# Antibody variants against a Paenibacillus HTH LytTR-type domain-containing protein

Target sequence: MLSLTVTEDENGAGIQPVSVDDILFLQTNMKALVEVHTREGKYYTVGPLRFWESAFAQGGFQFVRLDRGVLANLEQIKCINTTLKFAYFDYPVTNRTKYCMMSDGRYKAIMEELPADIPRIETILD

Starting antibody Fv: VH: QVQLVQSGAEVKKPGASVKVSCKGSGYNFPDNYIHWVRQAPGQRLEWIGEISPDQGETKYNQKFKGRVTLTVDISASTAYMELSSLRSEDTAVYYCARVNRHRYLLLRNAIWGQGTLVTVSS VL: DVVMTQSPLSLPVTPGEPASISCRSSQSVVNSLGNTFLNWYLQKPGQSPQLLIYGFRRLASGVPDRFSGSGSGTDFTLKISRVEAEDVGVYYCMQRLKSQWTFGQGTKVEIK

The two are predicted to dock like this:
């Protein structure tokens, strides 16, 4: 089992491991840190995303760029909104479900690779 | 515990049909693809096709030229493979395998049934 | 379409020694997103196949860490660092880039 070392806040508190399998997505922030999102919470590490994209691919993980600032775990995507081009990380979707937006170009490539049975919705749910 | 239990061995004559069942338990059946694979004596594994239980969508290995039909009964958590116009070279062990649709890209959650021997002889 | 070729086809081993199995595909098994669609299976005598490795190097649940996978593009290797008696059987590589599964010929691993 491979883990990523993260902190609980941007100042370095709460250093701890997070399993790569539990990561939903990585996202850059305005402070040049990388947010690490799991179902348990939001953590922090250092970038750049290009490094993590390559490292995960060489480790046999299925991460994919959804746009310039977002690297998502393709195995954690549970539902797609086809109108908004959102990738949701849980299903059924609620107003608390974590999600990422996809750029138009990435949306097309990802939709070619996802199983047809991954739920696709067109409406926004509360 | 996730399990796939297949129907028992079958003996058939050339030209007949066979329908093998694959009953799943311990998981949400509609969330999973069911694949079918066979293995003739001394031969490599050969993929037959897949079915998505909640939509009934199928993909088939072209080698079978419309002789195979995959179906599901969601209420019974059971997938079926029917192979028609049987030939002696169809003698094989037939396996079902389930793959969770959320892990489909890597097939990391593939669980296999125990296999069903189908013998085609005159 | 995609042809999977294993080497060797037969591999007698002494317990405690390493083993290595090669798999080549006639086409890349890496998709446009960079994901590698190569799995390894073990079929023990009288049993159904079991998944050992997915995504060319990821160990399946419950598989001991003496197993490892490596490779890129079209060339892949399964290694067993120290063979145990329970490791005997036929090893298959498999690709599924276009949803159709294609298996190699198998490599029979047996104790000398």
């Amino acid at each position: 089992m491979l883990s990523l070392t993260v902190t609980e806040d941007e100042n370095g508190a709460g250093i701890q491991p997070v399993s790569v399998d539990d990561i939903l997505f990585l996202q850059t922030n305005m402070k040049a840190l990388v947010e690490v999102h799991t179902r348990e919470g939001k953590y922090y590490t250092v970038g750049p995303l290009r490094f993590w994209e390559s490292a995960f691919a060489q480790g046999g993980f299925q991460f994919v760029r959804l746009d310039r600032g977002v690297l998502a775990n393709l195995e954690q995507i549970k539902c797609i909104n086809t109108t908004l081009k959102f990738a949701y990380f849980d299903y059924p979707v609620t107003n608390r479900t974590k999600y990422c937006m996809m750029s138009d170009g990435r949306y097309k490539a990802i939709m070619e690779e996802l199983p047809a049975d991954i739920p696709r919705i067109e409406t926004i749910l509360d | 515990q996730v399990q796939l239990v297949q129907s028992g061995a079958e003996v058939k004559k050339p030209g007949a049909s066979v329908k093998v069942s694959c009953k799943g338990s311990g998981y949400n059946f509609p969330d999973n693809y069911i694949h079918w694979v066979r293995q003739a004596p001394g031969q490599r594994l050969e993929w037959i096709g897949e079915i998505s239980p909640d939509q009934g969508e199928t993909k088939y290995n072209q080698k079978f030229k419309g002789r195979v039909t995959l179906t599901v009964d969601i209420s019974a958590s059971t997938a079926y493979m029917e192979l028609s116009s049987l030939r002696s070279e169809d003698t094989a062990v037939y396996y079902c395998a389930r793959v969770n649709r959320h892990r489909y890209l890597l097939l990391r959650n593939a669980i296999w049934g125990q296999g069903t021997l189908v013998t085609v002889s005159s | 379409d995609v042809v999977m070729t294993q080497s060797p086809l037969s591999l007698p081993v002494t317990p405690g020694e390493p083993a290595s199995i090669s798999c080549r595909s006639s086409q890349s098994v890496v998709n446009s997103l960079g994901n590698t669609f190569l799995n390894w299976y073990l079929q023990k005598p009288g049993q159904s196949p079991q998944l050992l490795i997915y995504g060319f190097r990821r160990l399946a649940s419950g598989v001991p860490d003496r197993f490892s996978g490596s490779g890129s593009g079209t060339d892949f290797t399964l290694k067993i660092s120290r063979v145990e008696a329970e490791d005997v059987g036929v090893y298959y590589c498999m690709q599924r880039l276009k949803s159709q599964w294609t298996f190699g010929q198998g490599t029979k691993v047996e104790i000398k």

The site combines a patch running from Q58 to V64, a stretch carrying L74, E75 and K78, and a helix that leads through E113 into the P115–P119 loop. Antibody residues carry the prefix H: (heavy) or L: (light) and are numbered sequentially along each chain; target residues have no prefix. All structures and binding outcomes here are computer predictions, not measurements.

Each design is compared with the best one so far, called the working design.

## Around E75 and G60

Design 1 applies H:P30A, H:L106S and L:R57K to the starting antibody, and computed binding goes up sharply. H:L106 rests against Q62 and E75, whereas serine hydrogen-bonds to E75 through both side chain and backbone. Lysine at L:57 keeps contact with G59 but loses G60 and the arginine's bond to the Q58 backbone. H:30 has no steady contact in either form. A small polar residue plausibly suits E75 better than leucine, although the changes are not tested separately. All three enter the working design.

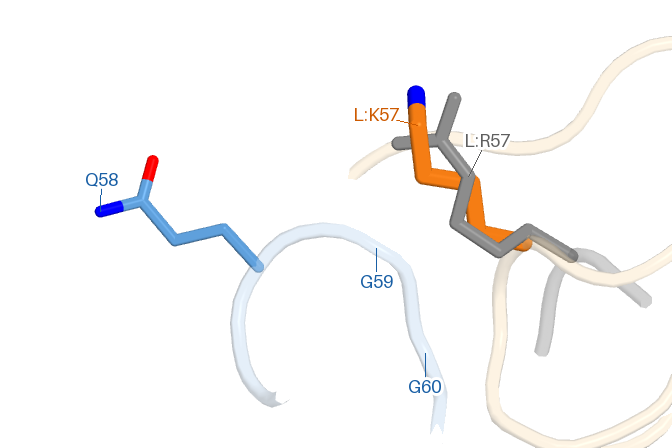
L:R57K beside Q58, G59 and G60, with the old side chain gray, the new one orange and target residues blue. Dashes in these pictures mark polar contacts in a single prediction; the text counts only contacts that most of the models share.

Design 2 pairs H:S106K with L:R58Y, and the modelled interaction gets much weaker. The changes remove the serine that bonds to E75 and an arginine lying against L2, G60 and F61. The variant cannot be placed reliably, so its contacts are unknown.

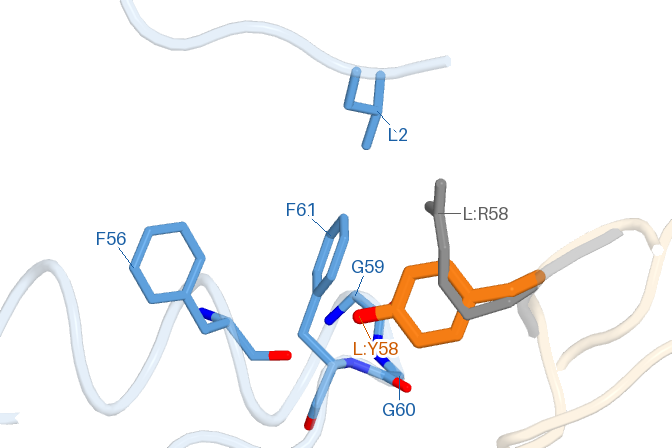
L:R58Y laid onto the earlier design's pose, near L2, G60 and F61.

With H:R108H and L:G55L, design 3 sends computed binding far down. H:R108 forms salt bridges with D21 and E75, which a shorter, mostly neutral histidine is unlikely to keep. L:G55 only grazes G60, and leucine may not fit there. No dependable structure emerges to support either idea.

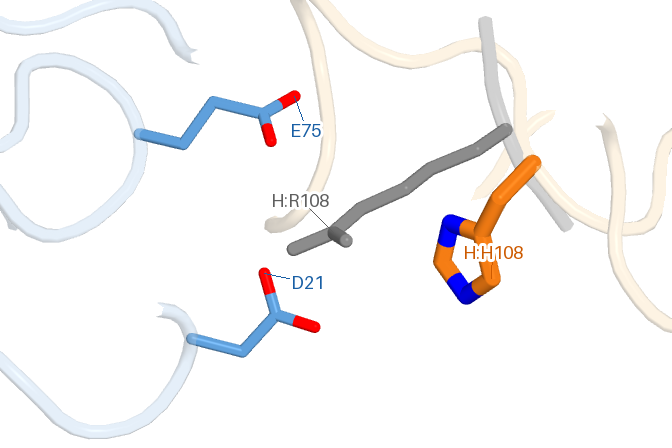
H:R108H with D21 and E75.

## Around L74, K78 and E113

Design 4 carries H:Y33I and L:L33M, and its modelled interaction is far weaker. H:Y33 lies against P115 and donates a hydrogen bond to D117, which isoleucine's side chain cannot do. L:L33 nestles among V64, A109, I110 and E113, where its branched shape may fit better than methionine. The new arrangement is uncertain.

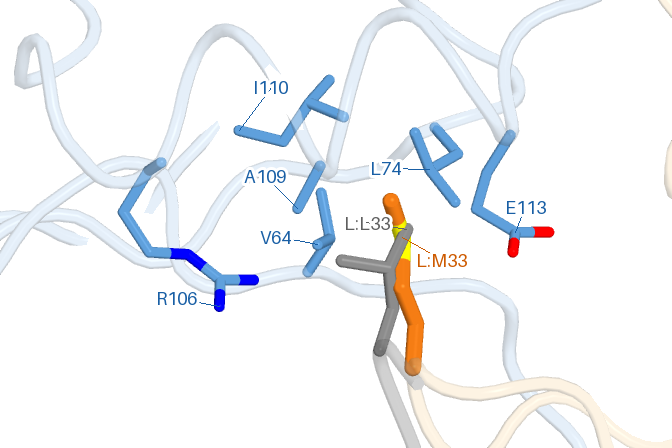
L:L33M among V64, A109, I110 and E113.

In design 5, H:L105Y and L:N35F lower computed binding greatly. Tyrosine keeps the leucine's contact with L74, reaches Q62 and P115, and bonds to the backbone of E113 and L114. Phenylalanine touches Q62, F63 and L74 but gives up the asparagine's bond to the F63 backbone. H:S106 also loses its backbone bond to E75, suggesting that the added bulk disturbs more useful contacts.

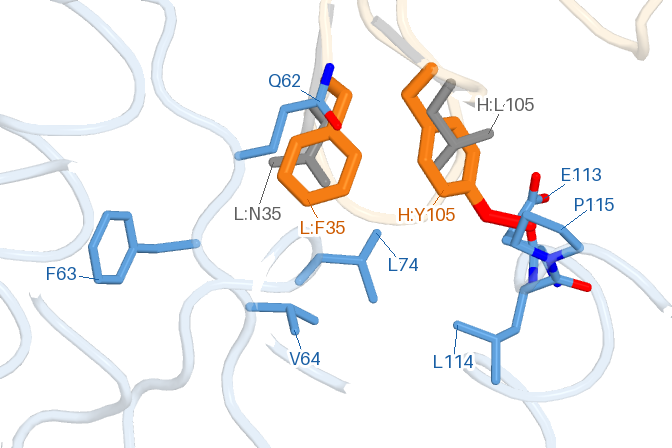
H:L105Y and L:N35F near Q62, F63, L74 and E113.

Design 6 introduces H:H102W and L:N31T, and the modelled interaction gets stronger. Histidine touches only K78, while tryptophan also bonds to the K78 backbone and spreads over I118 and P119. Threonine loses the asparagine's hydrogen bond to E113, so the broad indole ring is the likelier source of the gain. Both changes are carried forward.

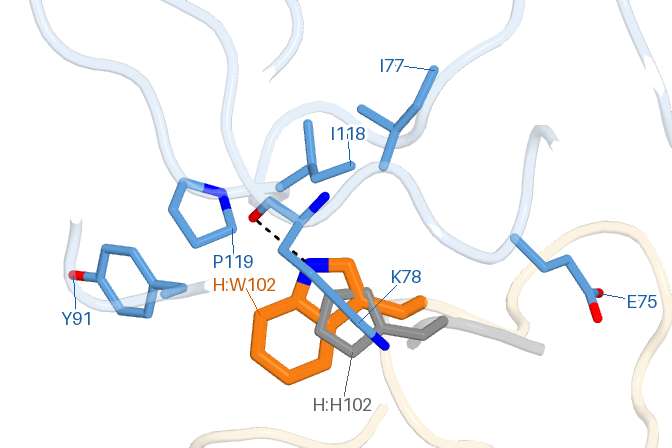
H:H102W beside K78, I118 and P119.

For design 7, with H:W102R and H:R103D, computed binding goes down. The tryptophan's contacts vanish, as do the salt bridge and backbone bond from H:R103 to E75. Each replacement sits near a like charge, arginine by K78 and aspartate by E75, so repulsion probably contributes.

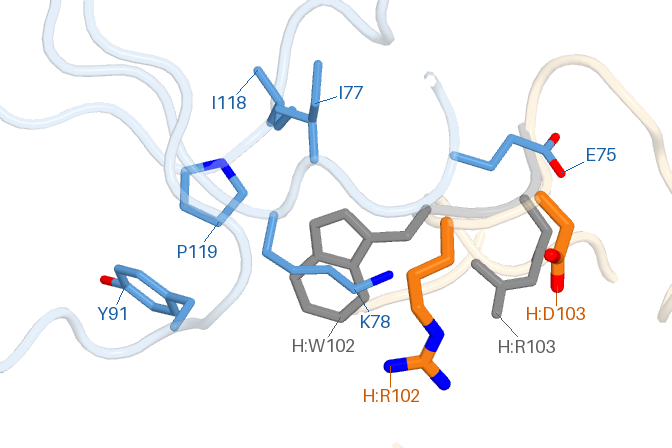
H:W102R and H:R103D near E75, K78 and I118.

## Along the P115–P119 loop and its neighbours

Design 8 combines H:Y104F with L:L33Y, and computed binding falls steeply. H:Y104, which leans on P115, loses only its hydroxyl, while L:33 brings a large ring to the leucine's niche by V64 and I110. Crowding is plausible, but the prediction settles on no trustworthy arrangement.

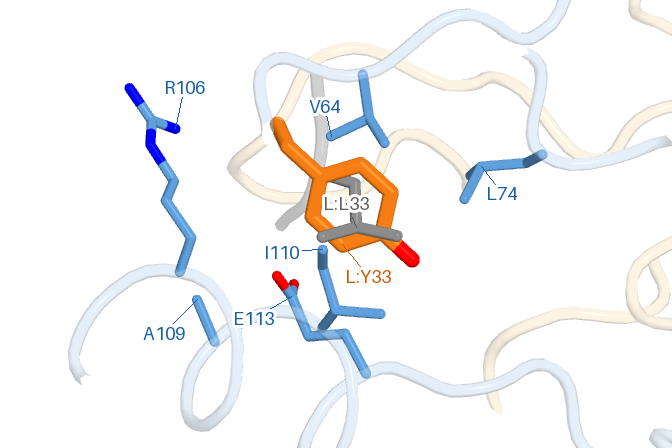
L:L33Y among V64, L74, I110 and E113.

H:Y104D and H:S106R make the modelled interaction of design 9 much weaker. Aspartate offers no ring to P115, and arginine is unlikely to reproduce the serine's short bonds to E75 despite its complementary charge. The new contacts cannot be assigned with confidence.

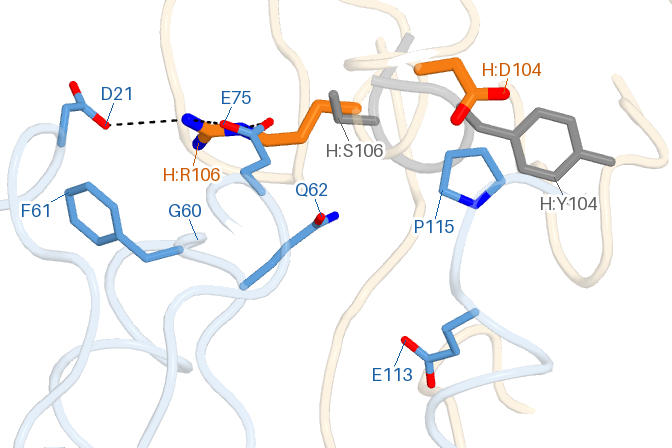
H:S106R and H:Y104D with Q62, E75 and P115.

Design 10 makes the changes H:D54K and H:R101M, and computed binding goes up. Aspartate only brushes D117, whereas lysine lies against it, presumably relieving repulsion between the acids. Methionine gives up the arginine's bond to the D117 backbone but adds I118 to its contacts with D117 and P119. Nearby, H:Y33 gains a bond to the A116 backbone. Both changes join the working design.

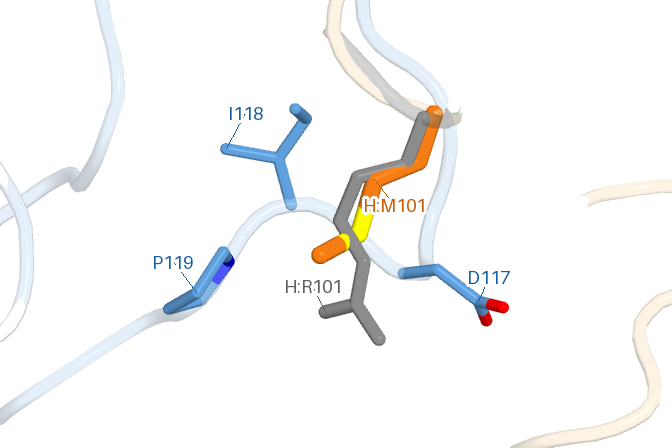
H:R101M against D117, I118 and P119.

Design 11 tries H:M101R with L:L33W, and the modelled interaction weakens greatly. The antibody shifts: arginine leaves the methionine's site for K78, D90 and Y91, while H:Y33 and H:S52 lose contacts with the P115–P119 loop. Tryptophan keeps the leucine's neighbours and adds L114. Since earlier working designs tolerate H:R101, the bulky tryptophan is the likelier cause.

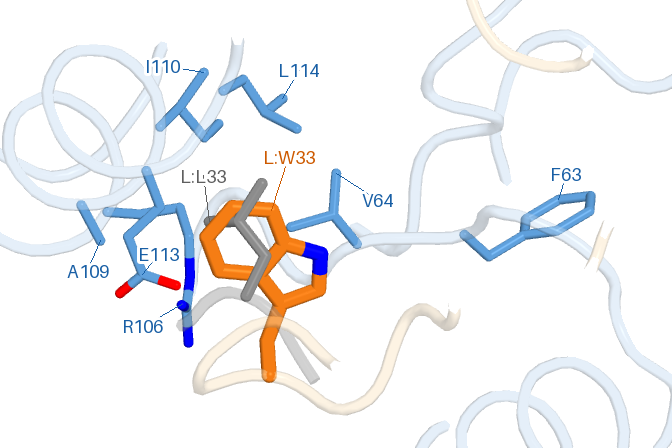
L:L33W among V64, I110, E113 and L114.

With H:Y104R and H:R108K in design 12, computed binding drops a long way. Arginine still touches P115, and lysine loses what are by now faint contacts with D21 and E75. H:M101 slips off I118 and H:W102 off P119, hinting at a disturbed heavy-chain loop, though these modest differences hardly explain so large a fall.

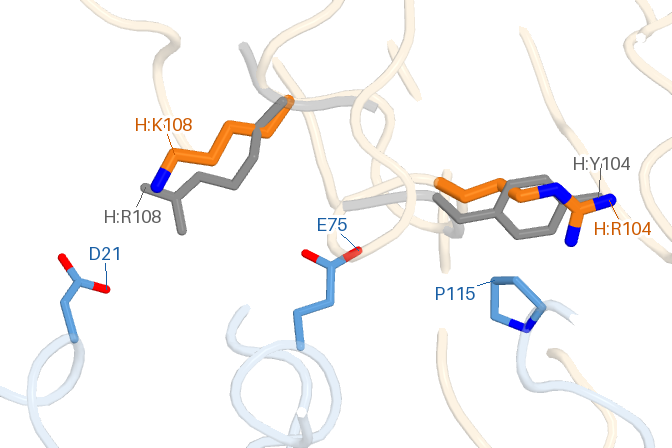
H:Y104R and H:R108K with D21, E75 and P115.

Design 13, bearing H:Y104L and L:S32Y, has a much weaker modelled interaction. Leucine retains contact with P115, but L:32 exchanges a hydrogen bond to E113 for contact with A109. H:M101 also parts from I118 and P119, so H:Y104 may help position its neighbours.

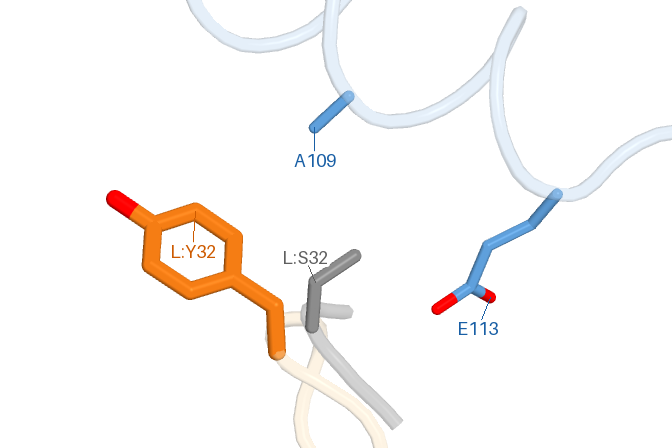
L:S32Y beside A109 and E113.

In design 14, H:Q55D and H:W102R bring computed binding down sharply. Aspartate loses the glutamine's contacts with A116 and D117, including a bond to the A116 backbone, perhaps because D117 repels it. Arginine stays with K78 but no longer covers I118 and P119, and the antibody shifts.

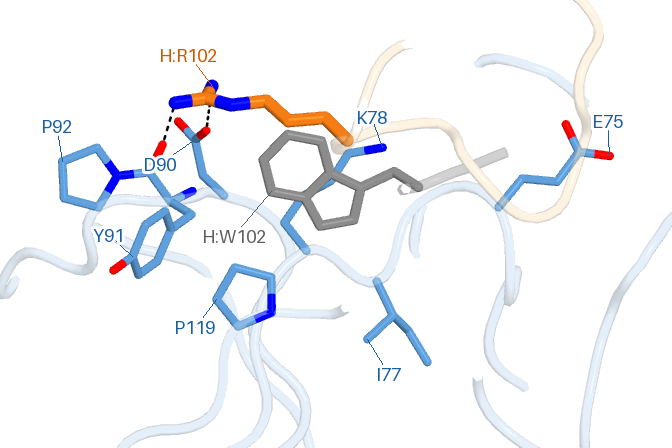
H:W102R near K78, Y91 and P119.

## The interface as a whole

Design 10 is the best overall, with computed binding far above the start. It carries H:P30A, H:D54K, H:R101M, H:H102W, H:L106S, L:N31T and L:R57K.

Final sequence: VH: QVQLVQSGAEVKKPGASVKVSCKGSGYNFADNYIHWVRQAPGQRLEWIGEISPKQGETKYNQKFKGRVTLTVDISASTAYMELSSLRSEDTAVYYCARVNMWRYLSLRNAIWGQGTLVTVSS VL: DVVMTQSPLSLPVTPGEPASISCRSSQSVVTSLGNTFLNWYLQKPGQSPQLLIYGFKRLASGVPDRFSGSGSGTDFTLKISRVEAEDVGVYYCMQRLKSQWTFGQGTKVEIK

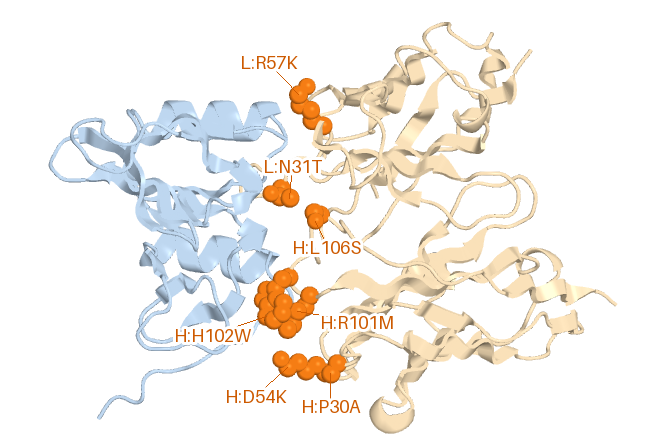
The final complex, with the target pale blue, the antibody pale orange and side chains that differ from the start as orange spheres.

Because every design combines changes, preferences at single positions remain inferences. The predictions favor hydrophobic cover for I118 and P119 from H:M101 and H:W102. Around A116 and D117 they favor the hydrogen-bond donors H:Y33, H:S52 and H:Q55, with lysine at H:54. Near E75 they favor a small hydroxyl at H:106 and arginines at H:103 and H:108, and against P115, tyrosine at H:104.

Leucines at L:33 and H:105 suit the nonpolar surface around V64 and L74, flanked by small polar residues at L:32 and L:35, while L:F56, L:K57 and L:R58 cover Q58–F61. The predictions disfavor aromatic bulk at L:32, L:33, L:35 or H:105, long basic side chains at H:102 or H:106, and acidic residues facing E75 or D117.